# Substitutions in a ferredoxin minibinder

Target, a bacterial ferredoxin: MKKTRIKKDACIACGLCTALASDVFSFDDDGLAYNHLGDDTEIPEEYWDSVVESAESCPTDAIETTEE

Starting binder, 94 residues: SEPLEKLKELADLWPEAFDKALSKLDSEEKMEDLMEMMIGNFDNGARIQFKRAGIELSEEEFEELTEEGSEYLERKMERIFRRHLAKLRARQNQ

Predicted structure:
Amino acid sequence: MKKTRIKKDACIACGLCTALASDVFSFDDDGLAYNHLGDDTEIPEEYWDSVVESAESCPTDAIETTEE
Amino acid sequence: SEPLEKLKELADLWPEAFDKALSKLDSEEKMEDLMEMMIGNFDNGARIQFKRAGIELSEEEFEELTEEGSEYLERKMERIFRRHLAKLRARQNQ
């Protein structure tokens, strides 16, 4: 099961993940990135590569990924 | 100064992350979209980091600090963009 979440305290709002994985990440009301599908929701396989790319490129390593 | 040092930290993070992400993209359109998103968010990112650091600036002070930083950032990211675009085009000619 593939899941992702943003550590908001580490997010600097650079816009990288919301551009690379726009189907998964959006900005919240405070301007920080978050997983709009839900942190406990399985990520569709078609989006997973872009989530991984976002996590690998995030300048502050704010993106967590889990695979089971 | 503390505000300037914080802004320099951000200005170094944007190009590095952009450079890394561009190496994974396979189209000029995706590369342009990423650049526009990241450049457009620099002021928001700066406001968030100043808030976290407890740094309070007038709008005039904020605009002065970020104007030069934004111009520098944009030029650096455009240079990175063109370098990756040249690599992409070279691969497509093989």

The target site combines a cysteine-rich loop (Cys11 to Gly15), nonpolar Leu16, Leu20, Phe27, Leu32 and Pro59, and acidic Glu53 and Glu56. Binder helices 1 and 2 lie against it.

All structures and outcomes here are model predictions, untested by experiment. Each trial is compared with the parent sequence, the best design so far, and only improvements are carried forward. Residues belong to the binder unless marked as the target's.

## Trial 1: p.Lys24Met, p.Leu34Val, p.Met38Trp

Q: What does changing these positions across helices 1 and 2 do?

A: The predicted effect is negative. Trp38 adds backbone hydrogen bonds to target Cys14 and Gly15, but Met24 cannot keep the salt bridge to target Glu56, and shorter Val34 trades target Leu16 and Leu20 for Ala19. Lost packing may outweigh the new bonds.

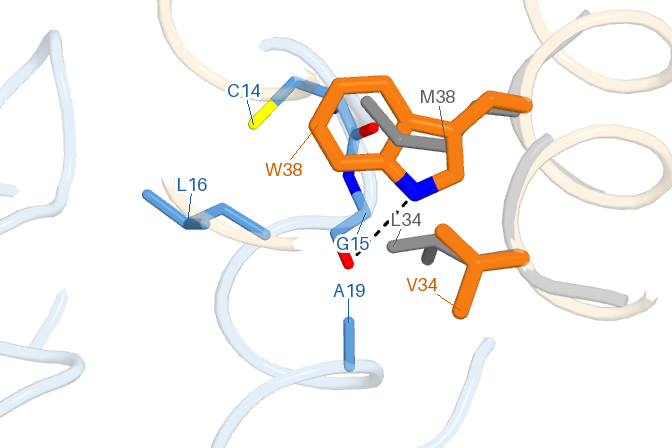
p.Met38Trp and p.Leu34Val (old side chains gray, new orange) near target Cys14, Gly15, Leu16 and Ala19 (blue), with the old binder overlaid on the new pose. These views use one predicted model apiece and draw its polar contacts as dashes; the text counts only contacts that most of the models share.

## Trial 2: p.Lys20Arg

Q: Does swapping one basic residue for another in helix 1 matter?

A: The substitution is predicted to be harmless, without clear gain. Lysine grazes target Glu56 and Ser57, while arginine hydrogen-bonds to the backbone of target Ser57 and Cys58. The parent sequence stays.

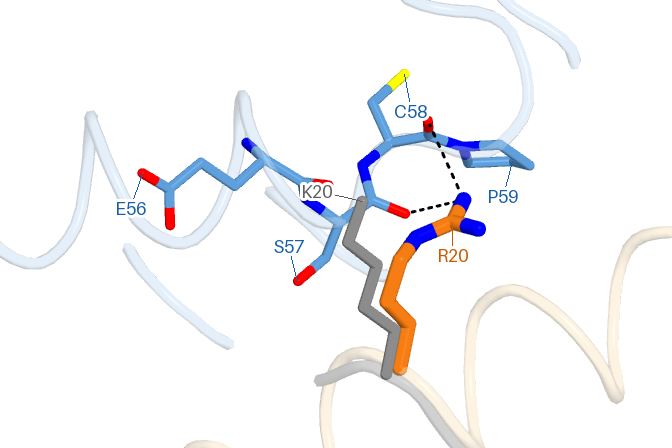
p.Lys20Arg near target Glu56, Ser57, Cys58 and Pro59.

## Trial 3: p.Leu57Val

Q: What if this loop leucine is shortened?

A: Valine is predicted to be tolerated but no better, probably because neither side chain makes steady contact with the target.

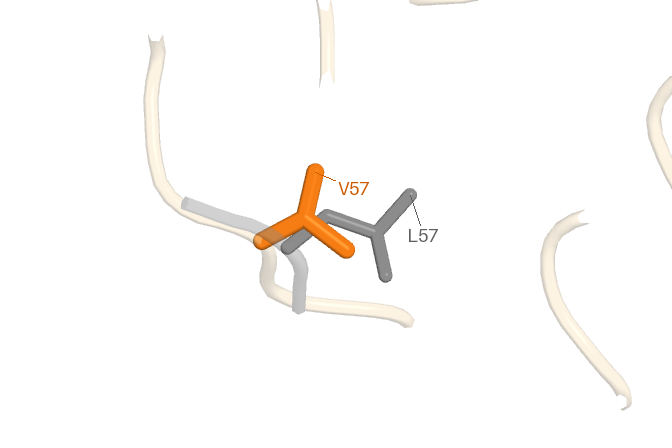
p.Leu57Val, with no target residue close enough to draw.

## Trial 4: p.Lys24Gln, p.Leu34Glu, p.Arg52Lys

Q: How do glutamine in helix 1 and new charged residues in helix 2 fare?

A: They are predicted to be severely damaging, leaving no reliable binding pose. Glu34 puts charge where leucine met target Leu16 and Leu20. Lys52 may not reproduce arginine's hydrogen bonds to the backbone of target Lys8 and Cys11, and Gln24 cannot form a salt bridge.

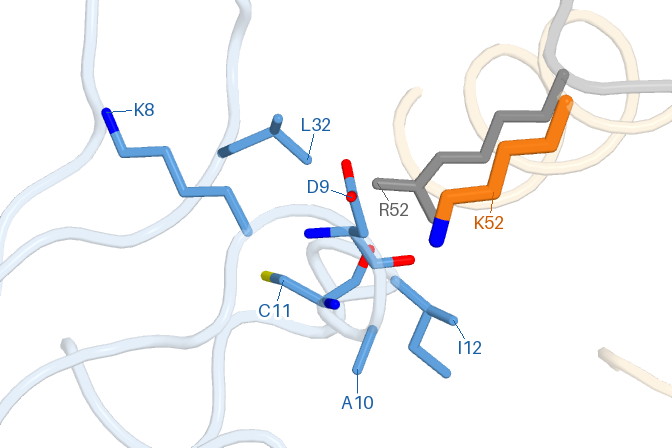
p.Arg52Lys near target Lys8, Cys11 and Leu32, with the variant overlaid on the earlier pose.

## Trial 5: p.Lys24Gly, p.Asn41Arg, p.Arg52Val

Q: What follows from shrinking two side chains and enlarging another?

A: The predicted effect is strongly negative, and the binder's placement becomes uncertain. Valine cannot supply Arg52's side-chain hydrogen bonds, glycine tends to weaken helices, and Arg41 may crowd the spot where asparagine met target Phe27.

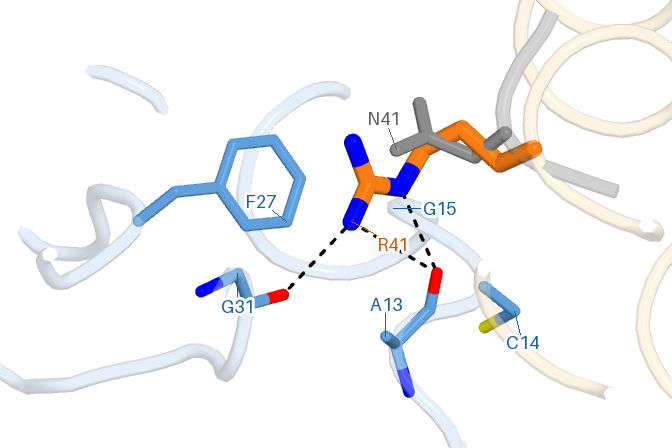
p.Asn41Arg near target Ala13, Cys14, Gly15, Phe27 and Gly31.

## Trial 6: p.Glu16Leu

Q: What happens when this helix 1 acid becomes nonpolar?

A: The change is computed to be neutral and is set aside. Neither glutamate nor leucine touches the target consistently here.

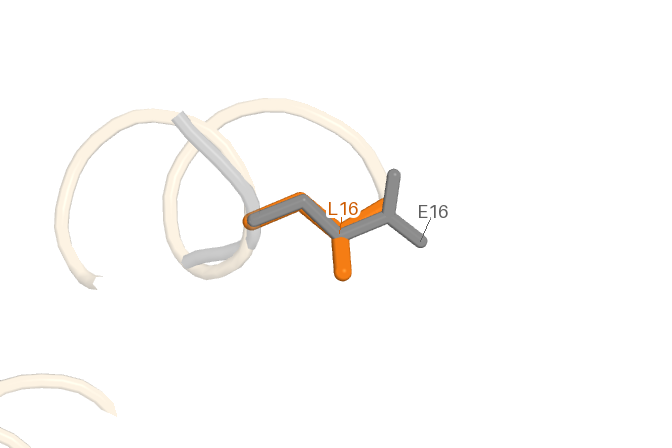
p.Glu16Leu, with no target residue within drawing range.

## Trial 7: p.Met38Arg, p.Asn41Ser, p.Ile48Asn

Q: How does a more polar helix 2 perform?

A: It is computed to be unfavorable. The binder shifts, and Asn48 hydrogen-bonds to the backbone of target Lys8 and Cys11. However, Arg38 abandons methionine's packing on target Cys14 and Leu16, Ser41 leaves target Phe27, and Lys24 loses its salt bridge. Polar contacts seem a poor exchange for this packing.

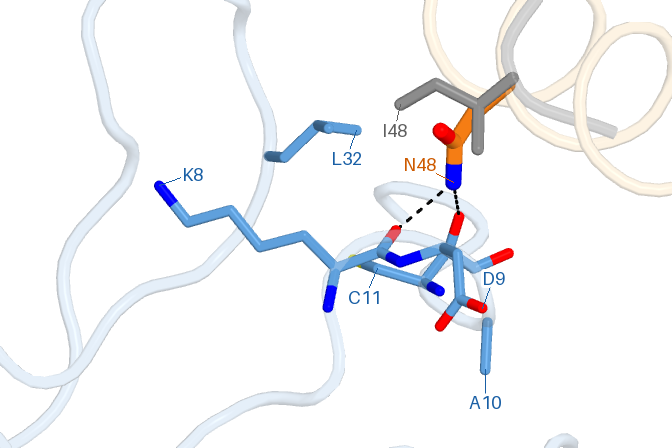
p.Ile48Asn near target Lys8, Cys11 and Leu32, with the old binder overlaid on the new pose.

## Trial 8: p.Glu2Met, p.Glu16Leu, p.Lys20Arg

Q: What do these helix 1 substitutions do together?

A: The combination is predicted to be helpful and becomes the parent sequence. Arg20 rests on target Ser57 and hydrogen-bonds to the target Cys58 backbone, while Met2 and Leu16 make no steady contact. Removing two glutamates might ease repulsion from this acidic target, but Leu16 and Arg20 were each neutral alone, and Met2 is never tested separately.

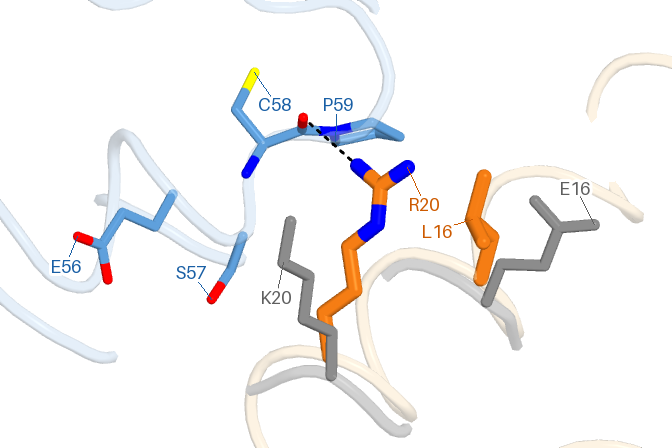
p.Lys20Arg and p.Glu16Leu, with target Glu56, Ser57, Cys58 and Pro59.

## Trial 9: p.Leu16Tyr, p.Arg20Met, p.Arg52Tyr

Q: What if tyrosines and a methionine take these positions?

A: The set is predicted to be very harmful. Tyr16 makes no steady contact, Met20 loses the hydrogen bond to target Cys58, and Tyr52 loses those to target Lys8 and Cys11. Both arginines plausibly serve as anchors by donating hydrogen bonds to backbone carbonyls.

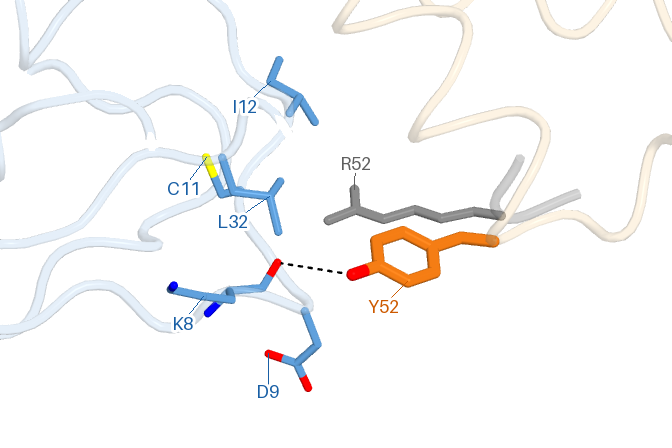
p.Arg52Tyr near target Lys8, Asp9, Cys11, Ile12 and Leu32.

## Trial 10: p.Leu10Gly, p.Leu13Met, p.Leu16Arg

Q: What comes of replacing three helix 1 leucines?

A: The result is computed to be highly unfavorable. Gly10 and Met13 both lose contact with target Ile12, although methionine reaches target Pro59 and Thr60. Arg16 finds no steady partner. Uncovering the hydrophobic target Ile12 is a likely cost, and glycine may also loosen the helix.

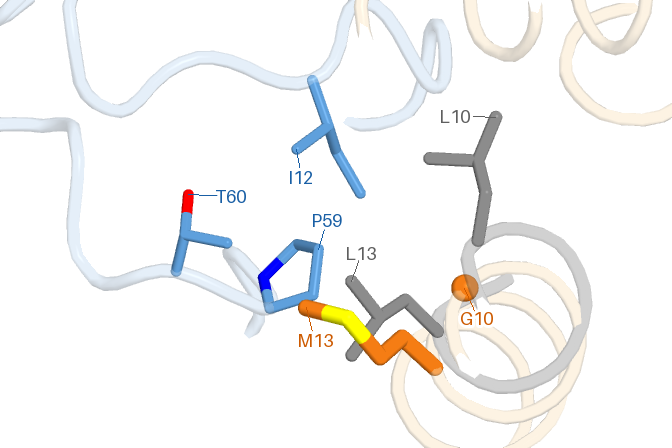
p.Leu13Met and p.Leu10Gly near target Ile12, Pro59 and Thr60.

## Trial 11: p.Arg20Trp, p.Asn41Glu, p.Gly45Phe

Q: How do two aromatic rings and an acid fare?

A: The predicted effect is sharply negative, with no dependable pose. The substitutions remove Arg20, bonded to target Cys58, and Asn41, bonded to the target Ala13 backbone. Phe45 may also collide with target Ile12 and Ala13, which glycine already grazes.

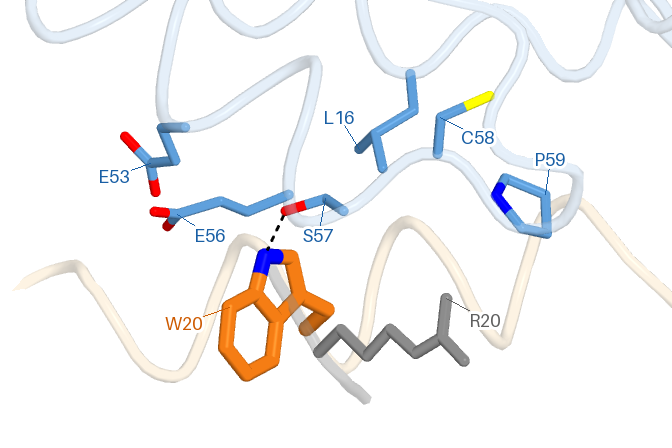
p.Arg20Trp near target Glu53, Glu56, Ser57, Cys58 and Pro59.

## Trial 12: p.Trp14Tyr

Q: What does a different aromatic residue in helix 1 do?

A: Tyrosine is predicted to be advantageous and joins the parent sequence. It keeps tryptophan's packing on target Ile12 and Cys14 and adds hydrogen bonds to the backbone of target Ile12 and Ala13. Asn41 now bonds to target Cys14 but leaves target Phe27. The smaller ring may fit this loop better.

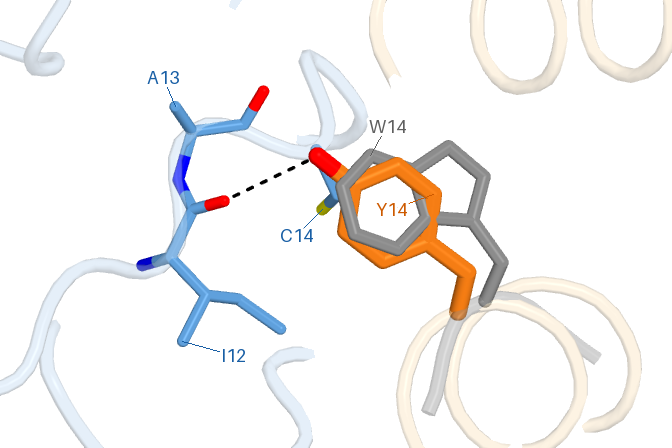
p.Trp14Tyr beside target Ile12, Ala13 and Cys14.

## Trial 13: p.Pro15Ala, p.Glu60Arg, p.Gly69Ala

Q: What is the effect of one change in helix 1 and two in helix 3?

A: The predicted effect is positive, and all three are carried forward. None of these positions contacts the target steadily, before or after, though Leu16 now packs against target Pro59. Alanine suits helices better than proline or glycine, so the gain may come from a steadier fold.

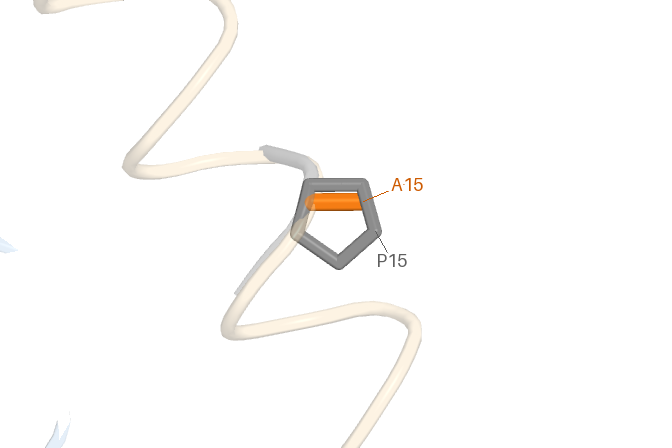
p.Pro15Ala, with no target residue near enough to show.

## Trial 14: p.Leu10Val, p.Leu13Ala, p.Ala21Val

Q: What if nonpolar side chains along helix 1 change size?

A: This is predicted to be harmful. Val21 adds contact with target Leu20, but Val10 only brushes target Ile12, and Ala13 loses it while keeping target Pro59. As in trial 10, poorer coverage of target Ile12 may be responsible.

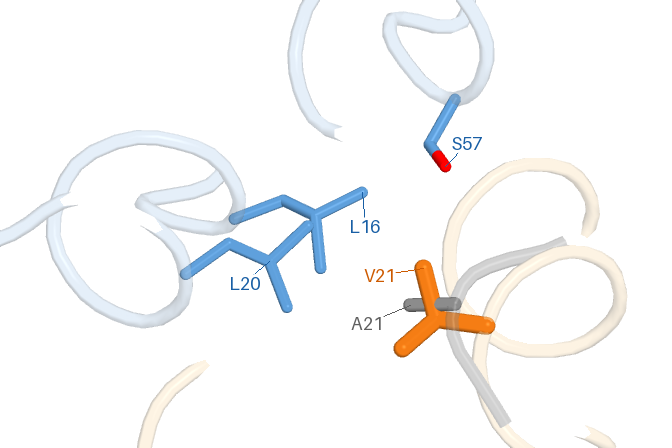
p.Ala21Val near target Leu16, Leu20 and Ser57.

## Trial 15: p.Leu25Phe, p.Leu34Ser, p.Arg52Val

Q: How does a loop phenylalanine fare with two smaller residues in helix 2?

A: The trio is predicted to be damaging. Phe25 packs more fully on target Leu20, but Ser34 scarcely reaches target Leu16, and Val52 loses the bonds to target Lys8 and Cys11. These losses probably outweigh the added packing.

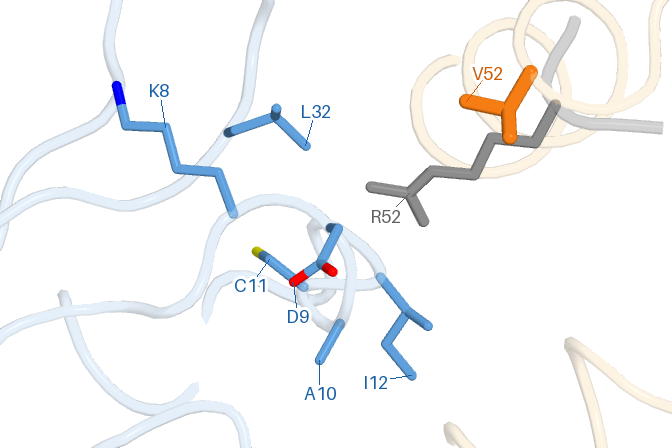
p.Arg52Val near target Lys8, Cys11, Ile12 and Leu32.

## Trial 16: p.Tyr14Phe, p.Lys24His, p.Asn44Val

Q: What happens when these polar groups in helices 1 and 2 are removed or exchanged?

A: The substitutions are predicted to be tolerated, without improvement. Phe14 keeps the ring packing but loses tyrosine's hydrogen bonds. His24 still touches target Glu53 but lacks the salt bridge to target Glu56, and Val44 remains as peripheral as asparagine. Neither those hydrogen bonds nor the salt bridge appears essential.

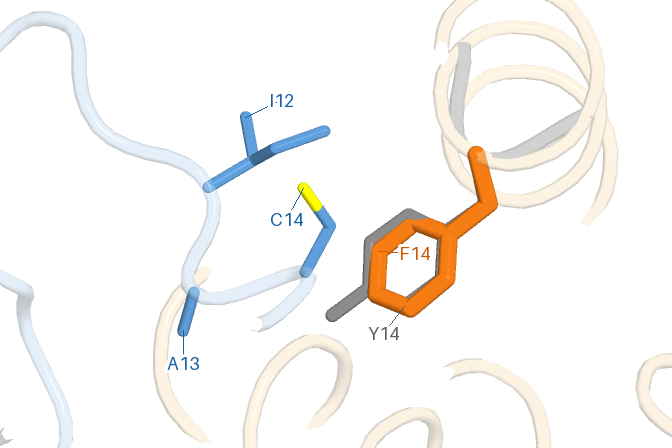
p.Tyr14Phe beside target Ile12, Ala13 and Cys14.

## The resulting design

The best design, from trial 13, carries p.Glu2Met, p.Trp14Tyr, p.Pro15Ala, p.Glu16Leu, p.Lys20Arg, p.Glu60Arg and p.Gly69Ala. It is predicted to be far better than the start, with a confidently modelled interface.

Its sequence: SMPLEKLKELADLYALAFDRALSKLDSEEKMEDLMEMMIGNFDNGARIQFKRAGIELSEREFEELTEEASEYLERKMERIFRRHLAKLRARQNQ

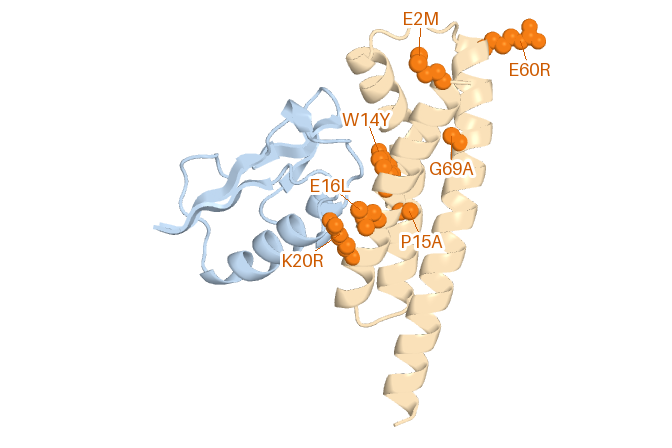
The final complex, with the target pale blue, the binder pale orange and side chains that differ from the start as orange spheres.

## What this target wants

The predictions favor leucines at binder positions 10 and 13 covering target Ile12, with tyrosine, or perhaps phenylalanine, at 14 against the cysteine-rich loop. Nonpolar Leu34, Met38 and Ile48 cover target Leu16, Cys14 and Leu32, respectively. Arg20, Asn41 and Arg52 hydrogen-bond to the target backbone, while position 24 seems more forgiving. Helix-friendly residues outside the interface may also help.

The predictions argue against shortening the interface leucines, putting charge on nonpolar patches, adding bulk at 41 or 45, and replacing Arg52. Most of this evidence comes from grouped substitutions, so each position's role remains an inference.